An exposed strand edge needs backbone hydrogen bonds, a greasy helix face needs cover, and the charges around them need water or a partner. This site on rice MADS-box transcription factor 2 (Oryza sativa subsp. japonica) posed all three problems to a 63-residue minibinder.

The target sequence: MGRGKIEIKRIENSTNRQVTFSKRRSGILKKAREISVLCDAEVGVVIFSSAGKLYDYCSPKTSLSRILEKYQTNSGKILWDEKHKSLSAEIDRIKKENDNMQIELRHLKGEDLNSLQPKELIMIEEALDNGIVNVNDKLMDHWERHVRTDKMLEDENKLLAFKLHQQDIALSGSMRDLELGYHPDRDFAAQMPITFRVQPSHPNLQENN

The starting binder: SEEEREAYIDFLRDMFDDLARAYPKHADIIYEMFDMSEDFIRDNPGAILIITLQPQSNHPNNQ

Predicted starting complex, target first:
Amino acid sequence: MGRGKIEIKRIENSTNRQVTFSKRRSGILKKAREISVLCDAEVGVVIFSSAGKLYDYCSPKTSLSRILEKYQTNSGKILWDEKHKSLSAEIDRIKKENDNMQIELRHLKGEDLNSLQPKELIMIEEALDNGIVNVNDKLMDHWERHVRTDKMLEDENKLLAFKLHQQDIALSGSMRDLELGYHPDRDFAAQMPITFRVQPSHPNLQENN
Amino acid sequence: SEEEREAYIDFLRDMFDDLARAYPKHADIIYEMFDMSEDFIRDNPGAILIITLQPQSNHPNNQ
Repeated sequence: MGRGKIEIKRIENSTNRQVTFSKRRSGILKKAREISVLCDAEVGVVIFSSAGKLYDYCSPKTSLSRILEKYQTNSGKILWDEKHKSLSAEIDRIKKENDNMQIELRHLKGEDLNSLQPKELIMIEEALDNGIVNVNDKLMDHWERHVRTDKMLEDENKLLAFKLHQQDIALSGSMRDLELGYHPDRDFAAQMPITFRVQPSHPNLQENN
Repeated sequence: SEEEREAYIDFLRDMFDDLARAYPKHADIIYEMFDMSEDFIRDNPGAILIITLQPQSNHPNNQ
């Protein structure tokens, strides 16, 4: 691949902006290695990608730590400090937001109210009222489902009890023991003669109504 | 910012000039690396490039 003259490379760069980060990174690291060998100089290169990946070259007489220390003392600190400043500011913003949320949570629990103005207390009361309404709506939905299920089970139990009573009446005139099959056609069997027995317990029962 | 990138490029230029002055026989390759670094910084604003260069022994006040 042509690593031609700098002029040719610059012209290619100005017309083709598609040279990838990876190709440029590898070229710089290679050149640093060449200079380290040719000049017997302390050479260090560190590259952080926009995704935060680290790539480096260190001549044998130096280390990554020393490179970063020299960078912080010199002008490269500007680029590094700017990124750290932005990150530190975001961390501080999130911490402040978290602290405010903790304070608001304490207020909703009825704590630390002495410092609040009446208008603020009214806003908290409205929020709690809305929360109570929403919780009550959910409870009512749950209760309504329970009542419908209980009614269905009650109706099923009444049907089974009726069918069992009809079977007892039919059997009392003759052979009761094995004569469940004496409902001679299948119309009774299609009505599930034995599976309609035993009612469940009353589910709306023990709750503190 | 663009101003901070240009300031860093100026700093790198001074550093590469110092190295090229110490090793004039290799100045071509030294300035080639500077040109590549300048292009990288301008073309990749979301990335960070850190370079240190120190001549050996004869320059104890390396920056």

The binder's strand paired with the target strand from E42 to F48, while its second helix covered target I28, K31 and I35. Every structure and outcome here is a computed prediction, with no affinity measurement behind it. Each variant was made from the best design so far, the current lead.

When M to Y at position 33, Q to M at position 54 and N to T at position 62 were introduced, binding was predicted to weaken. Tyrosine added a contact with target I28, methionine 54 kept only its backbone pairing with target E42, and position 62 had no steady partner. Crowding against the helix or losing the polar glutamine could have been responsible.

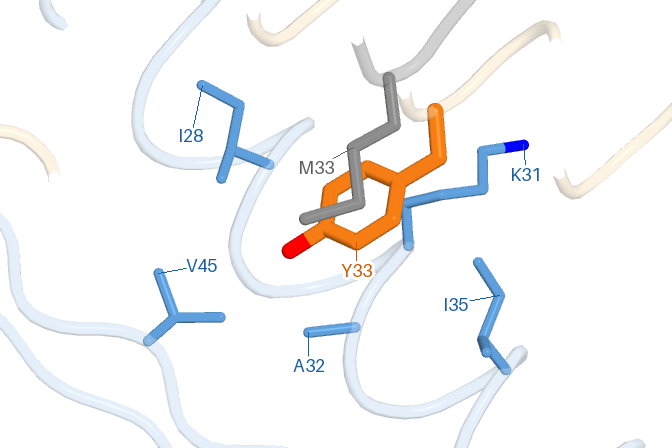
M to Y at position 33 near target I28, K31 and I35, with the old side chain gray, the new one orange and target residues blue. Throughout, dashed lines are the polar contacts of just the one model drawn; a bond that most other predictions lack is treated as absent in the text.

My read on H to L at position 26, M to L at position 36 and D to Y at position 39 was a predicted loss in affinity. Leucine 26 kept its neighbors, and tyrosine gained a hydrogen bond to target N13. However, the shorter leucine 36 gave up target G27 and I28, perhaps uncovering surface that methionine had filled.

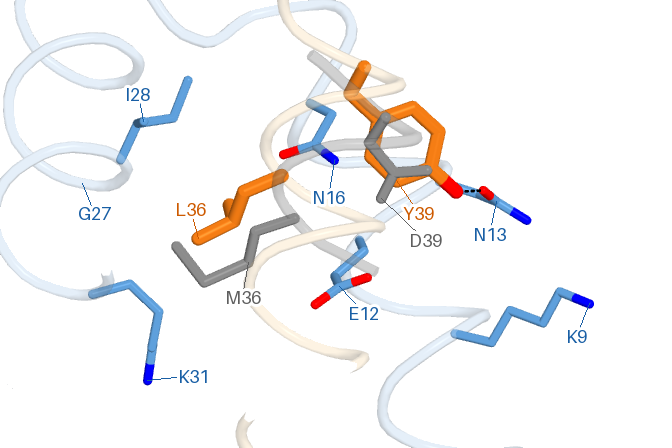
D to Y at position 39 and M to L at position 36, with target N13, G27, I28 and K31.

With Y to K at position 23, E to M at position 32 and Q to N at position 56 in place, the binder roughly matched the current lead in predicted binding. It lost a hydrogen bond to target C39 and a salt bridge to target K31, while asparagine gained hydrogen bonds to target D40. These changes may have cancelled out.

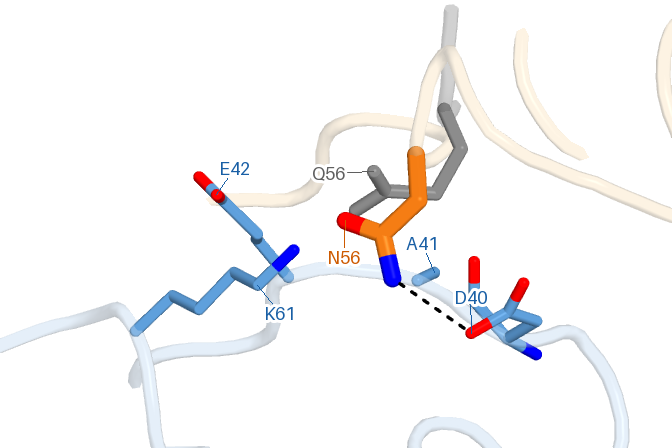
Q to N at position 56, with target D40, A41 and E42.

For Y to I at position 8, Q to A at position 54 and Q to Y at position 56, computed affinity sank below the current lead's. Glutamine 54 had rested against target E42, while the other two made only glancing contacts. No reliable bound arrangement emerged, leaving the cause open.

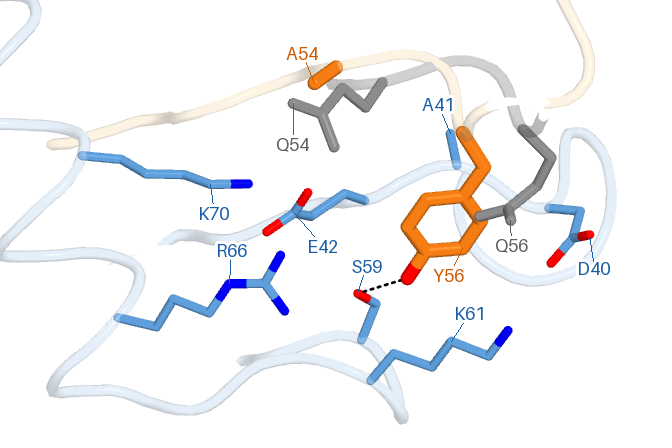
Q to Y at position 56 and Q to A at position 54, with target D40, A41 and E42.

Carrying Y to V at position 8, F to Q at position 11 and I to F at position 48, the binder was impaired in predicted binding. Binder F11 had touched target S75, and binder I48 had sat against target F48 and W80. The variant's placement was too uncertain to show what replaced those contacts.

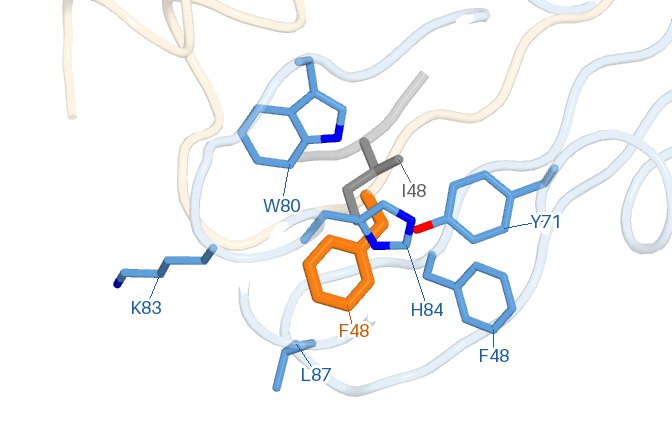
I to F at position 48, with target F48, W80 and H84.

Introducing D to E at position 43, I to T at position 48 and I to L at position 50 gave a predicted improvement in binding, and this became the current lead. Glutamate kept the salt bridge to target R24, while threonine kept its backbone pairing but shed side-chain contacts. Leucine touched target V46 as well as Y71, suggesting a better nonpolar fit, though its contribution was not isolated.

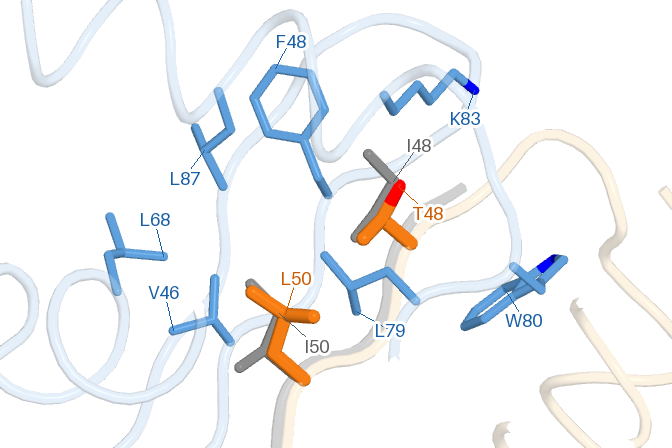
I to L at position 50 and I to T at position 48, with target V46, F48 and W80.

When S to A at position 37 was introduced, modelled binding improved slightly, and the substitution was kept. Both residues only grazed target I28. The contacts offered no explanation, although alanine generally suits a helix better than serine does.

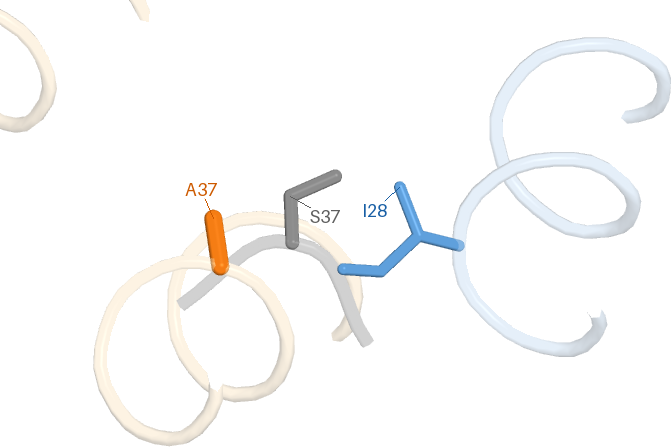
S to A at position 37, with target I28.

My read on H to W at position 26 was no real difference in predicted affinity, so histidine stayed. The larger ring met the same target residues, L38 and C39, apparently finding little extra surface to cover.

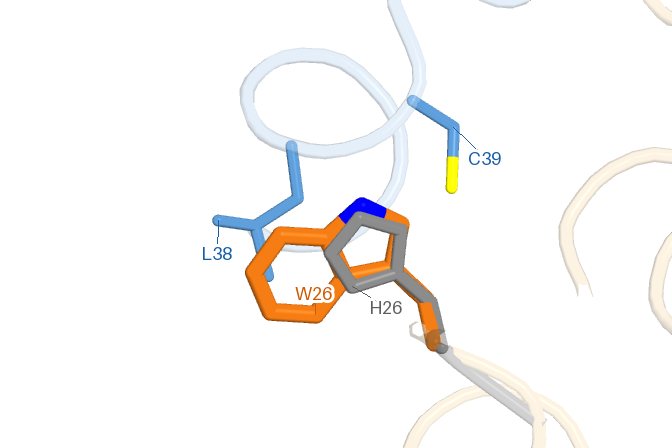
H to W at position 26 near target L38 and C39, with the old binder overlaid on the new pose.

With E to A at position 4, G to D at position 46 and Q to S at position 56 in place, the binder was predicted to outperform the current lead, and replaced it. Alanine had no steady contact, and aspartate brushed target K83. Serine gained a backbone hydrogen bond to target D40, while binder Q54 gained a hydrogen bond to target E42. Securing the strand's end may have helped, as may the other changes.

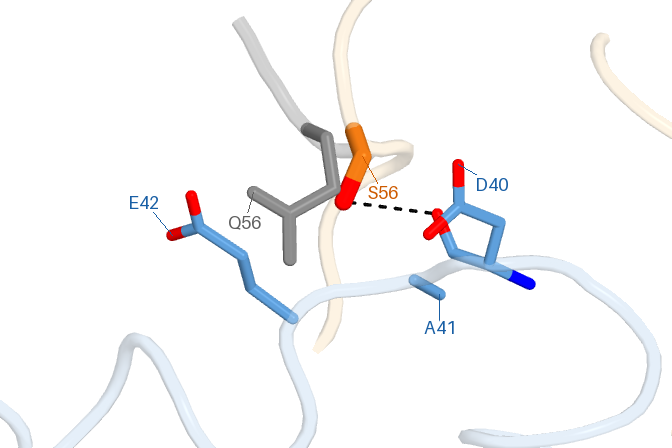
Q to S at position 56 near target D40, A41 and E42, with the old binder overlaid on the new pose.

For L to N at position 50, predicted affinity sank far below the current lead's. The backbone bond to target V46 survived, but the side chain left target V46 and Y71 for K77. The binder shifted, and its Y8 and F11 also lost target Y71. An amide is costly to bury without hydrogen-bond partners, which probably made it a poor replacement for a similarly sized hydrocarbon.

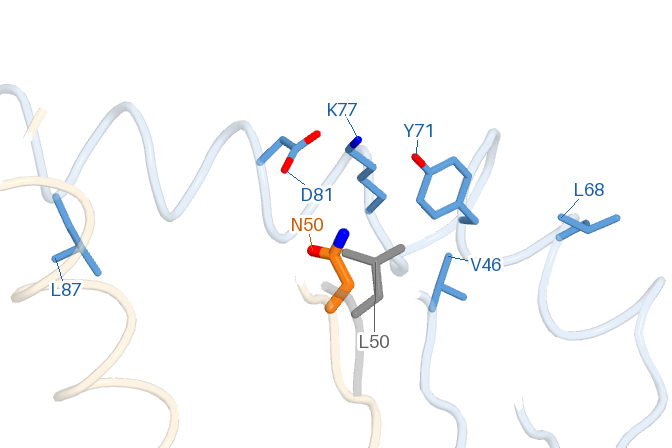
L to N at position 50, with target V46, Y71 and K77.

Carrying F to V at position 40, the binder was essentially unchanged in predicted binding. From the second helix, valine still reached target F21, R24 and I28, though not I47. The ring seemed dispensable, but the current lead retained it.

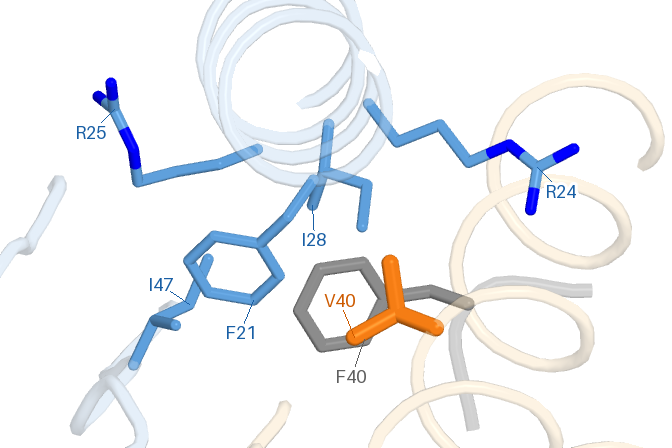
F to V at position 40, with target F21, R24, I28 and I47.

Introducing H to Y at position 26 gave no appreciable shift in computed binding, and it was not kept. Tyrosine leaned on target L38 and C39 just as histidine and tryptophan had, suggesting that this loop position accepted various rings.

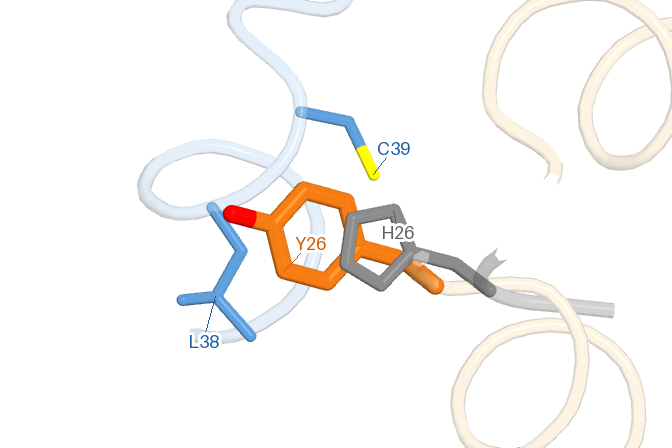
H to Y at position 26, with target L38 and C39.

When R to M at position 5, N to F at position 44 and S to P at position 57 were introduced, predicted binding improved slightly, and all were carried forward. Where asparagine had skimmed target F21, phenylalanine lay against target R17, T20 and F21. Proline reached target E42, methionine had no steady partner, and binder D46 gained a salt bridge to target R17. Either loop flanking the strand could have supplied the benefit.

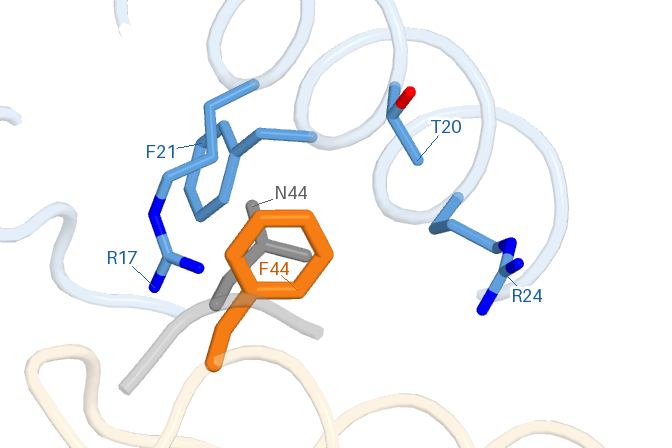
N to F at position 44, with target R17, T20 and F21.

My read on F to W at position 11, H to V at position 26 and F to E at position 44 was an expected loss in affinity. Tryptophan added target N74, while valine scarcely reached target L38 and C39. Glutamate traded target R17 and T20 for a salt bridge with R24. Thinner coverage around position 26 was one plausible cost.

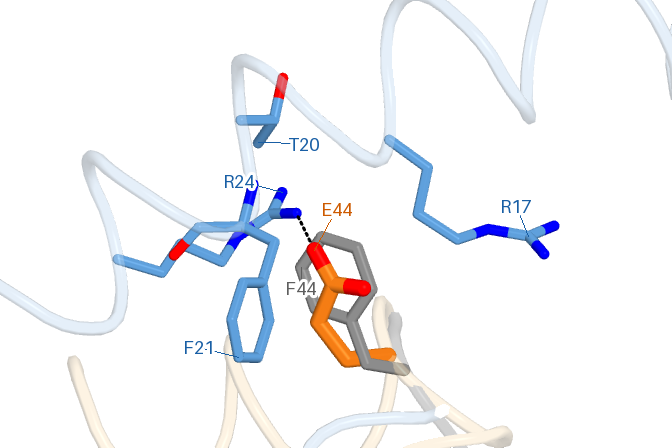
F to E at position 44, with target R17, T20, F21 and R24.

With T to V at position 48 in place, the binder about matched the current lead in modelled binding, and threonine stayed. Replacing hydroxyl with methyl removed a hydrogen bond to target H84 and moved a side-chain contact from target F48 to L87. Backbone pairing persisted, and perhaps mattered more than polarity.

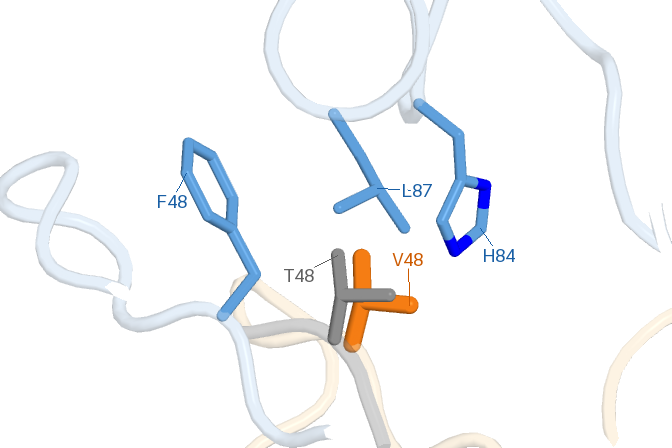
T to V at position 48, with target F48, H84 and L87.

For Y to L at position 23, predicted affinity stayed about level with the current lead's, so tyrosine remained. Leucine still touched target C39 but lost the hydrogen bonds to the backbone of target C39 and D40. Those bonds apparently added little, possibly because water could replace them.

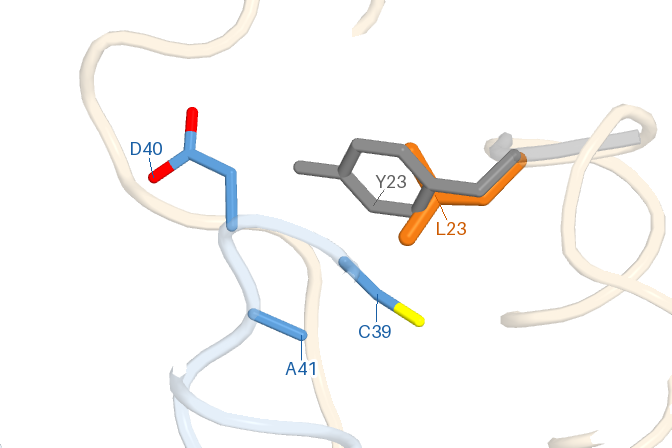
Y to L at position 23, with target C39, D40 and A41.

Carrying L to I at position 19, Y to M at position 23 and F to E at position 44, the binder was about unchanged in predicted binding and was not adopted. Isoleucine remained peripheral, and methionine exchanged tyrosine's hydrogen bonds for contact with target D40 and A41. Glutamate again paired with target R24, suggesting that it was not by itself behind the earlier decline.

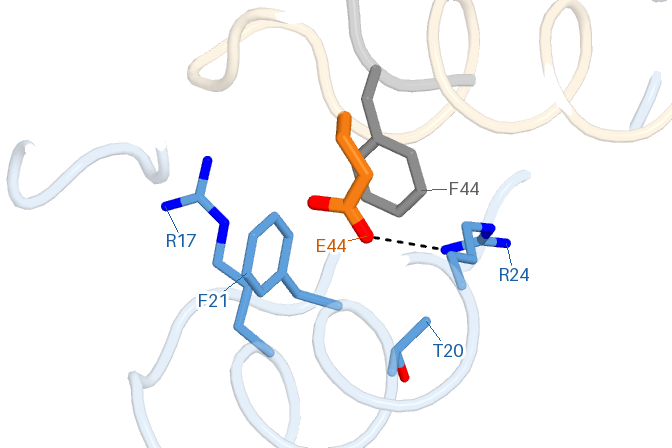
F to E at position 44, shown beside target R17, T20, F21 and R24.

Introducing F to V at position 44, A to H at position 47 and T to M at position 48 gave a decline in predicted binding. Valine lost target R17 and T20, histidine spread onto target F21, F48 and S50, and methionine swapped the hydrogen bond to target H84 for contacts with W80 and K83. Extra bulk at the strand's entrance may have disturbed the fit, since binder Y8 and F11 also lost interactions with target Y71.

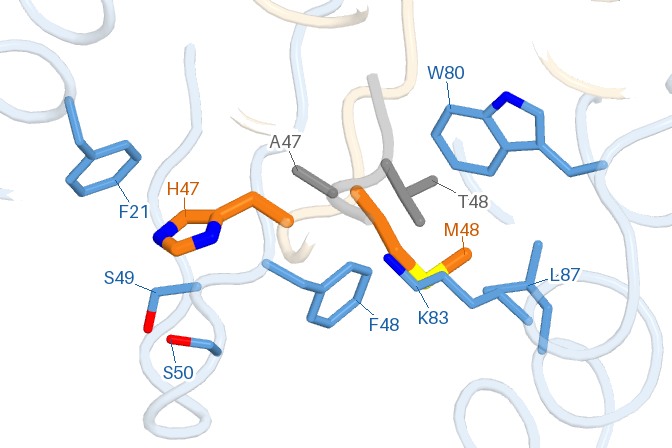
T to M at position 48 and A to H at position 47, with target F48, S49, W80 and K83.

The best design overall was the variant that added M5, F44 and P57 to the binder's earlier A4, A37, E43, D46, T48, L50 and S56. It was predicted to bind far better than the start, with a confidently modelled interface.

Its sequence: SEEAMEAYIDFLRDMFDDLARAYPKHADIIYEMFDMAEDFIREFPDATLLITLQPSPNHPNNQ

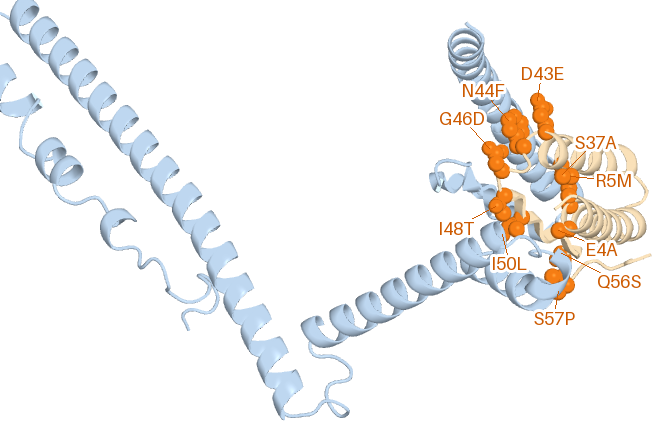
The whole final complex, with the target pale blue, the binder pale orange and side chains that differ from the start as orange spheres.

For this target, the predictions favored a binder strand whose positions 48, 50, 52 and 54 paired with the backbone of target F48, V46, G44 and E42. The clearest side-chain preference was for a nonpolar residue such as leucine at position 50, against target V46 and Y71, with binder Y8 and F11 also gathered around that tyrosine. Compact threonine or valine suited position 48.

Along the second helix, the favored design covered the target's nonpolar face with binder I29, M33, M36 and F40, although valine also served at 40. Alanine had a slight edge at 37, and binder E32 and E43 met target K31 and R24. The loops were more permissive, accepting several rings at 26, tyrosine or leucine at 23, and phenylalanine or, in one combination, glutamate at 44.

Above all, the predictions argued against polar asparagine at position 50. Bulkier residues at 33, 47 and 48, a shorter one at 36, and replacing glutamine at 54 also warranted caution, though each was seen only alongside other substitutions.